# Antibody Recognition of a PaaI Family Thioesterase

The target is a PaaI family thioesterase from Pseudomonadota: MTPALAQAFLSENFAPWVLALNPTVTEIGERGTTLSIPITPELNRTGGIVSGQAITALADTAMVLACGGHLGAMTPVGTVTLDTQFLRPASGDGLRAVAEVTRAGRSMIFARCTVIAEPRGTPVAMATATFAR

The starting antibody Fv, numbered sequentially along each chain: VH: DVQLQESGPSLVKPSQTLSLTCSVTGDSLEYFDPSWIRKFPGNRLEYMGYVSYTGSTNYNPSLKSRISITRDTSKNQYYLDLNSVTTEDTATYYCANKQGEYWGQGTLVTVSA VL: DIVLTQSPATLSVTPGNSVSLSCRASQSVSKYLHWYQQKSHESPRLLIKFATILASGIPSRFSGSGSGTDFTLSINSVETEDFGMYFCQQQGDSPYTFGGGTKLEIK

All structures and binding effects described here are computed, not measured.

## VH S52R and T54P with VL F50W and G92T

The first candidate ranks level with its parent, the starting Fv. In CDR-H2, VH Arg52 trades the serine's hydrogen bond to target Glu27 for packing on Glu27 and Gly32 and hydrogen bonds to Thr34 and the Thr33 backbone. (Residues without a VH or VL label belong to the target.) VH Pro54 gives up the threonine's contact with Arg31. VL Trp50 covers Thr24 and Thr26 as phenylalanine did, and VL Thr92 only grazes the N-terminal region.

The pose shifts, bringing VH Asp33 into a salt bridge with Arg96 but costing VH Tyr31 its contacts with Val98 and the Thr114 hydroxyl. Gains and losses may cancel, and the parent stays.

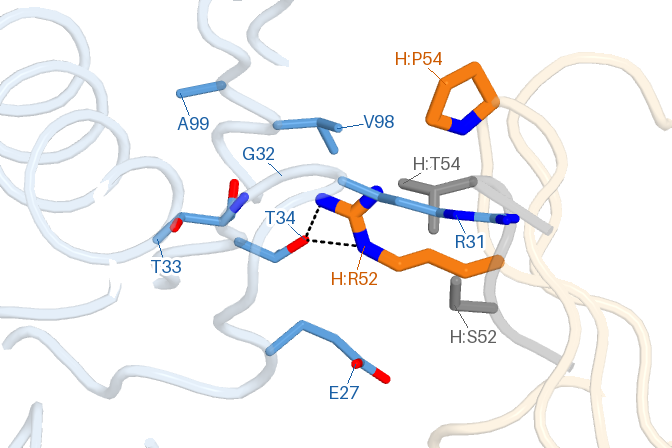
VH S52R and T54P near target Glu27, Arg31 and Thr34, with old side chains gray, new ones orange and target residues blue. These views use one predicted model apiece and draw its polar contacts as dashes; the discussion ignores those that don't recur across predictions.

## VL F50R

This mutation is predicted to diminish binding sharply. VL Phe50, in CDR-L2, lies across Thr24 and Thr26 on a target strand, whereas arginine reaches only Thr24. A new salt bridge from VL Lys49 to Asp93 does not compensate. The threonine methyl groups probably suit a broad aromatic face better than a flexible, charged chain.

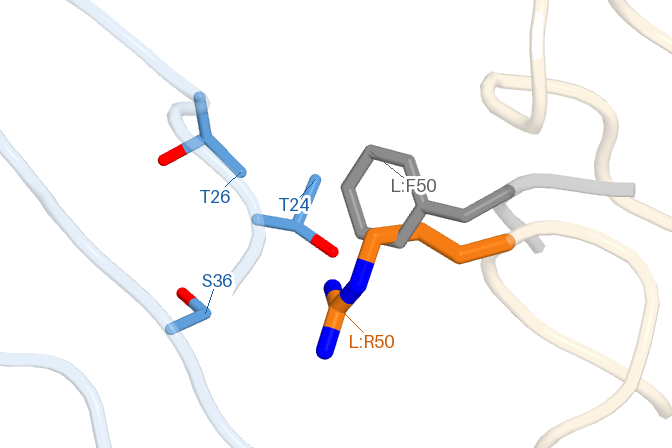
VL F50R beside target Thr24, Thr26 and Ser36.

## VL Y32V

Predicted binding is essentially unchanged. In CDR-L1, VL Tyr32 packs against Pro3, Ala4, Thr24 and Val25, where a helix meets a strand, and hydrogen-bonds to Gln7 and the backbones of Pro3 and Val25. Valine merely brushes Thr24 and Val25. The pose shifts, and the VH Asp33 salt bridge to Arg96 appears again. Tyrosine may contribute less than its contacts suggest, though it stays in the parent.

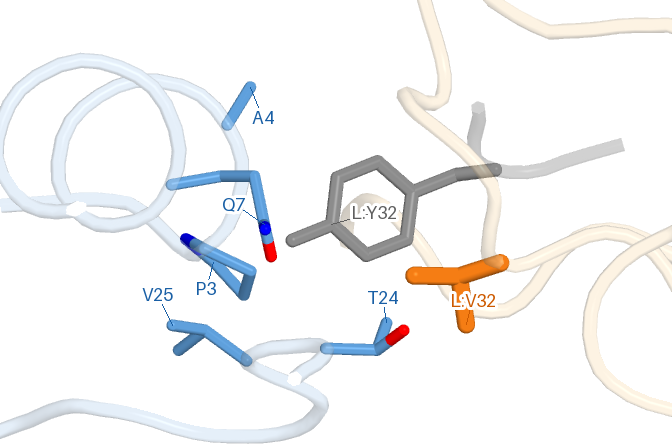
VL Y32V among target Pro3, Ala4, Gln7, Thr24 and Val25.

## VH S56T

The candidate ranks alongside the parent and is not adopted. VH Ser56, in CDR-H2, has only a glancing contact with Arg31, and threonine has no persistent partner. Some hydrogen bonds elsewhere lapse, but this peripheral position seems indifferent to an added methyl group.

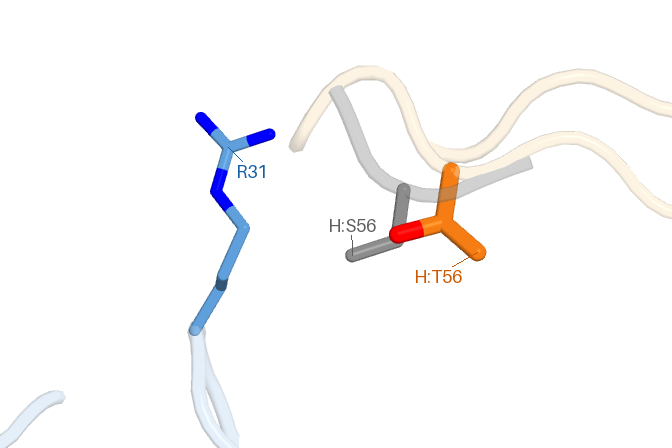
VH S56T near target Arg31.

## VH Y53Q

Glutamine here ranks lower than the parent. It keeps the CDR-H2 tyrosine's contact with Val98 and adds a hydrogen bond to Arg96. However, VH Tyr31 loses its packing on Val98 and its bond to Thr114, and VH Ser52 releases Glu27. An aromatic ring probably covers the nonpolar Val98 better than an amide does.

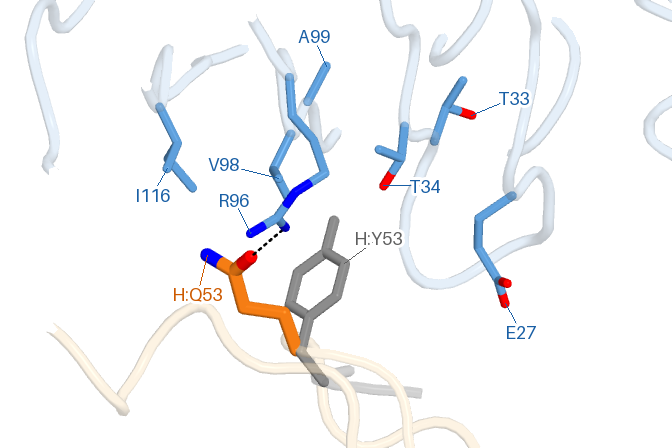
VH Y53Q near target Arg96, Val98 and Ile116.

## VH D33Y, K98H and Q99Y with VL Y32M

Together these mutations are predicted to diminish binding greatly, and the candidate cannot be placed reliably on the target. In the parent, VH Asp33 of CDR-H1 sits near the like-charged Glu27. In CDR-H3, VH Lys98 hydrogen-bonds to the Thr26 backbone and VH Gln99 skims that residue. Rings at these positions could crowd the interface, but VL Tyr32 is replaced too, so no single cause can be assigned.

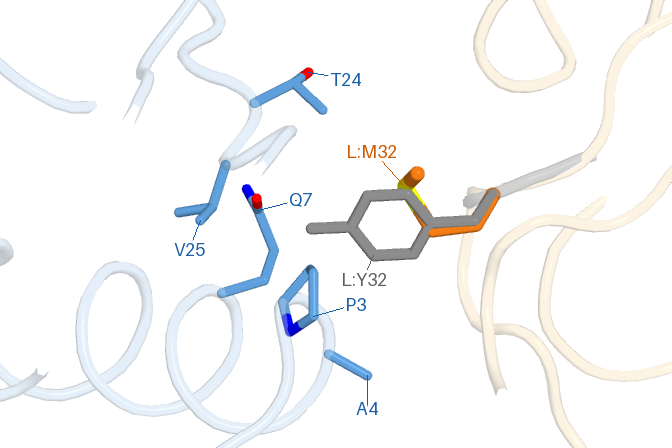
VL Y32M, laid onto the parent's pose, near target Pro3, Gln7, Thr24 and Val25.

## VL Y32G

With glycine, the candidate ranks lower. The tyrosine's packing and hydrogen bonds disappear, the pose shifts, and VH Ser28 loses its bond to the Gly121 backbone. Since valine is tolerated, the site apparently needs some nonpolar bulk, and glycine may also loosen the loop.

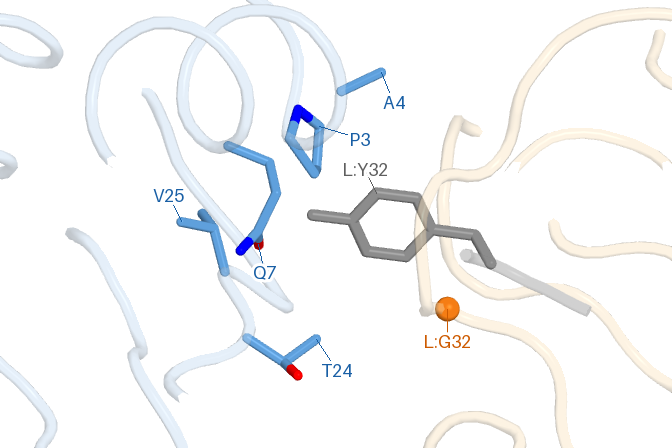
VL Y32G beside target Pro3, Ala4, Gln7, Thr24 and Val25.

## VH S52D with VL S56Q

This pair ranks far below the parent and yields no dependable pose. VH Ser52 had hydrogen-bonded to Glu27, and VL Ser56, in CDR-L2, to Asp93. Aspartate facing Glu27 would invite repulsion, while glutamine may be too long to reproduce the serine's bond. Either or both could be responsible.

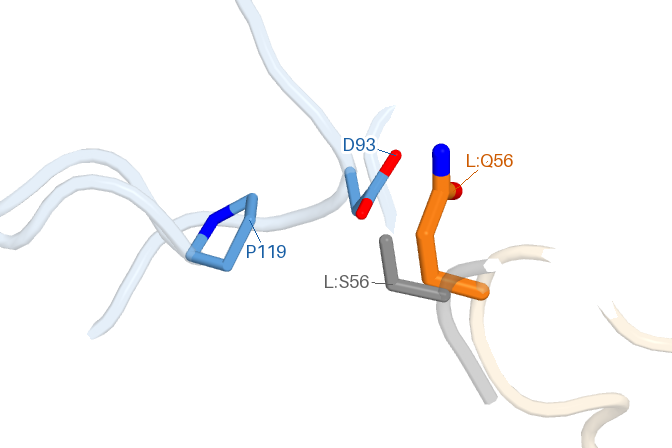
VL S56Q near target Asp93 and Pro119.

## VL Y32L

Leucine is predicted to boost binding greatly, and this candidate becomes the parent. VL Leu32 packs on Pro3 and Thr24 with none of the tyrosine's hydrogen bonds. VL Ser30 now meets Ala4, VH Tyr50 meets Glu27, and VH Asp33 pairs with Arg96, while the hydrogen bonds from VH Tyr31 to Thr114 and VH Ser52 to Glu27 are lost.

The salt bridge also forms with valine and glycine, so it cannot explain the gain alone. Fit is the likelier reason: leucine reaches a nonpolar surface that smaller residues miss, without having to accommodate tyrosine's ring and hydroxyl.

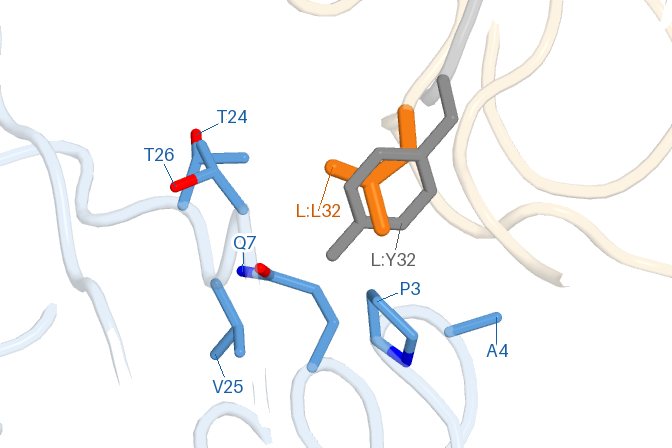
VL Y32L beside target Pro3, Thr24 and Val25.

## VH S28G with VL V29I, L32M and S56T

The combination ranks far lower than the new parent. VL Met32 keeps the contact with Thr24 but loses Pro3. In CDR-H1, VH Gly28 hardly reaches Gly121, against which serine packed. VL Ile29 loses the valine's faint contact with Ala4, while VL Thr56 preserves the bond to Asp93. VL Ser30 and VL Lys31 also let go of Ala4 and Gln7, respectively. A looser hold on the helix is a plausible cause, though no mutation is isolated.

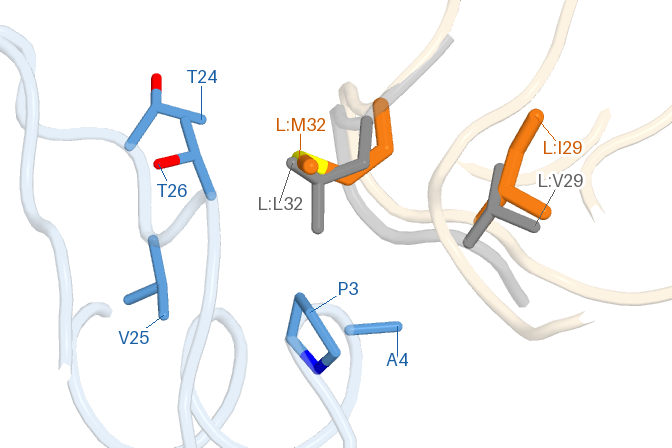
VL L32M and V29I near target Pro3, Ala4 and Thr24.

## VL K31Y

Tyrosine is predicted to diminish binding severely, leaving the pose uncertain. The parent's VL Lys31, in CDR-L1, packs on Gln7 and Thr24 and hydrogen-bonds to Asn22, Thr24 and the backbones of Asn22 and Pro23. A flexible chain ending in an ammonium group suits this cluster of oxygen atoms, and a rigid phenol probably cannot take its place.

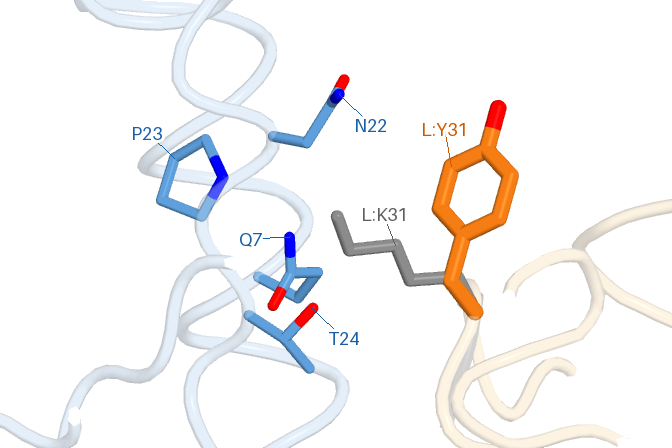
VL K31Y among target Gln7, Asn22, Pro23 and Thr24.

## VL S30N

The ranking holds steady, and the parent is retained. Asparagine rests against Ala4 and Gln7 just as serine does, suggesting that this CDR-L1 position accepts either small polar residue.

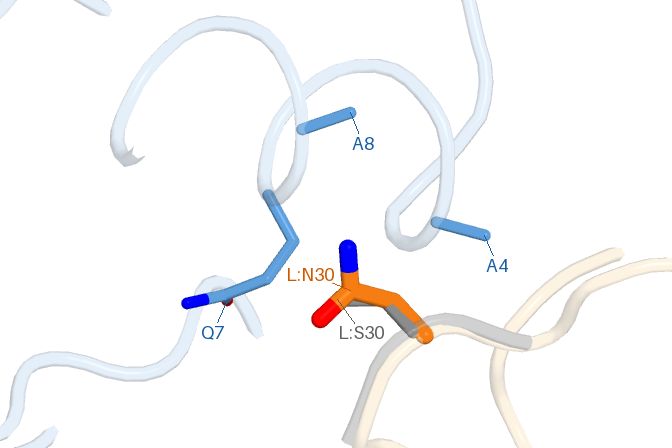
VL S30N beside target Ala4, Gln7 and Ala8.

## VH Y31W, D33E and Y53F with VL S30N

This set is predicted to boost binding and is carried forward. In CDR-H1, VH Trp31 keeps the tyrosine's backbone hydrogen bond to Arg96 and its packing on Val98, Thr114 and Ile116, though not on Pro123. VH Glu33 preserves the salt bridge to Arg96 and remains near Glu27. VH Phe53 extends the packing at its position from Val98 to Gly32 and Glu100, and VL Asn30 stays against Ala4 and Gln7.

Because VL S30N is neutral alone, the gain probably comes from the VH mutations. Better aromatic coverage around Val98 is plausible, but their contributions cannot be separated.

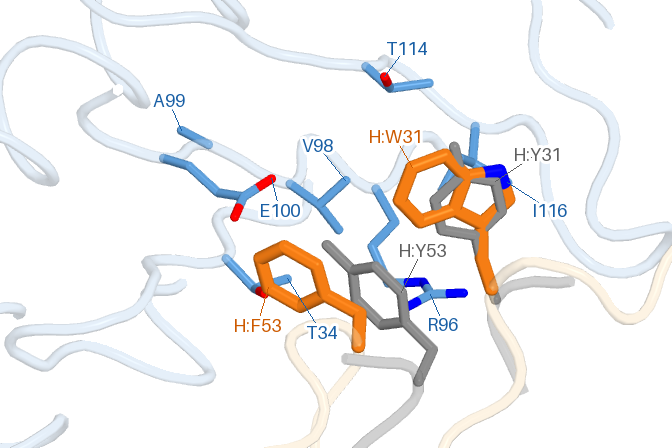
VH Y31W and Y53F near target Arg96, Val98, Glu100, Thr114 and Ile116.

## VL I53Q and A55L

These CDR-L2 mutations rank higher, giving a new parent. Like the isoleucine it replaces, VL Gln53 only skirts Asn22 and Pro38, with a faint added contact to Thr24. Neither alanine nor leucine at VL position 55 engages the target consistently. The contacts do not explain the improvement.

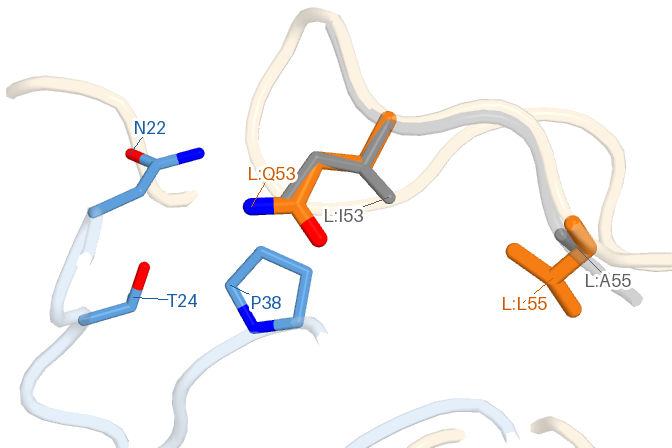
VL I53Q and A55L with target Asn22, Thr24 and Pro38.

## VL G92H

Histidine ranks far lower, and the parent stands. VL Gly92, in CDR-L3, forms a backbone-to-backbone hydrogen bond with Ala4, which histidine only grazes. VL Asn30 leaves the helix, and VH Lys98 loses its bond to the Thr26 backbone. The ring probably obstructs a close approach. Threonine appeared here without an overall penalty, but amid other mutations and in a parent lacking this bond.

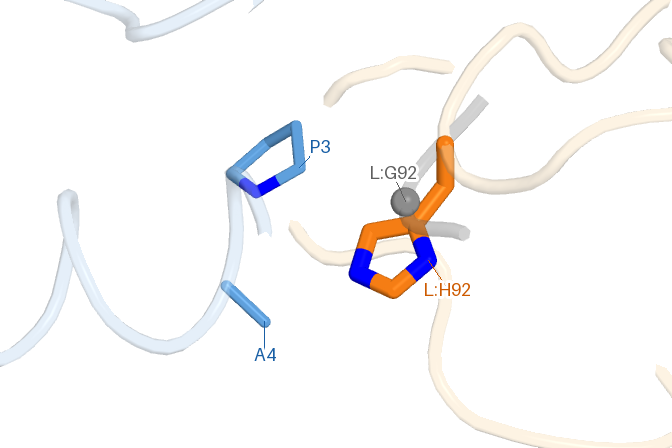
VL G92H beside target Pro3 and Ala4.

## What the predictions favor

The best design carries VH Y31W, D33E and Y53F with VL S30N, Y32L, I53Q and A55L. It ranks far above the starting Fv, and its interface is modelled with confidence.

Its sequence is: VH: DVQLQESGPSLVKPSQTLSLTCSVTGDSLEWFEPSWIRKFPGNRLEYMGYVSFTGSTNYNPSLKSRISITRDTSKNQYYLDLNSVTTEDTATYYCANKQGEYWGQGTLVTVSA VL: DIVLTQSPATLSVTPGNSVSLSCRASQSVNKLLHWYQQKSHESPRLLIKFATQLLSGIPSRFSGSGSGTDFTLSINSVETEDFGMYFCQQQGDSPYTFGGGTKLEIK

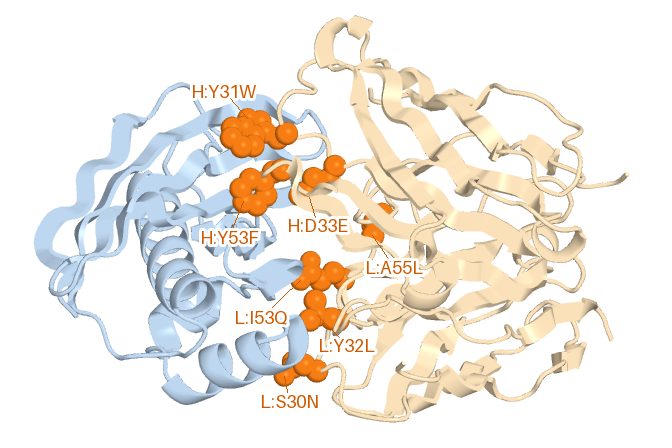
The final complex, with the target pale blue, the binder pale orange and side chains that differ from the start as orange spheres.

On the VL side, the predictions favor a snug fit against the helix and neighboring strand. This calls for leucine at VL 32 against Pro3 and Thr24, lysine at VL 31 to donate hydrogen bonds around Asn22, an aromatic at VL 50 over Thr24 and Thr26, and glycine at VL 92 beside Ala4. Serine or asparagine serves at VL 30.

On the VH side, they favor aromatics at VH 31 and 53 over the surface around Val98. Complementary charges accompany this packing in the final model: VH Glu33 pairs with Arg96, VH Asp27 with Arg120, and VH Lys98 with Glu27, while also bonding to the Thr26 backbone.

The predictions disfavor arginine at VL 50, glutamine at VH 53, glycine at VL 32, tyrosine at VL 31 and histidine at VL 92. Aspartate at VH 52 and methionine at VL 32 are suspect, though tested only in combinations. Across these candidates, a well-fitting nonpolar side chain can count for more than extra hydrogen bonds.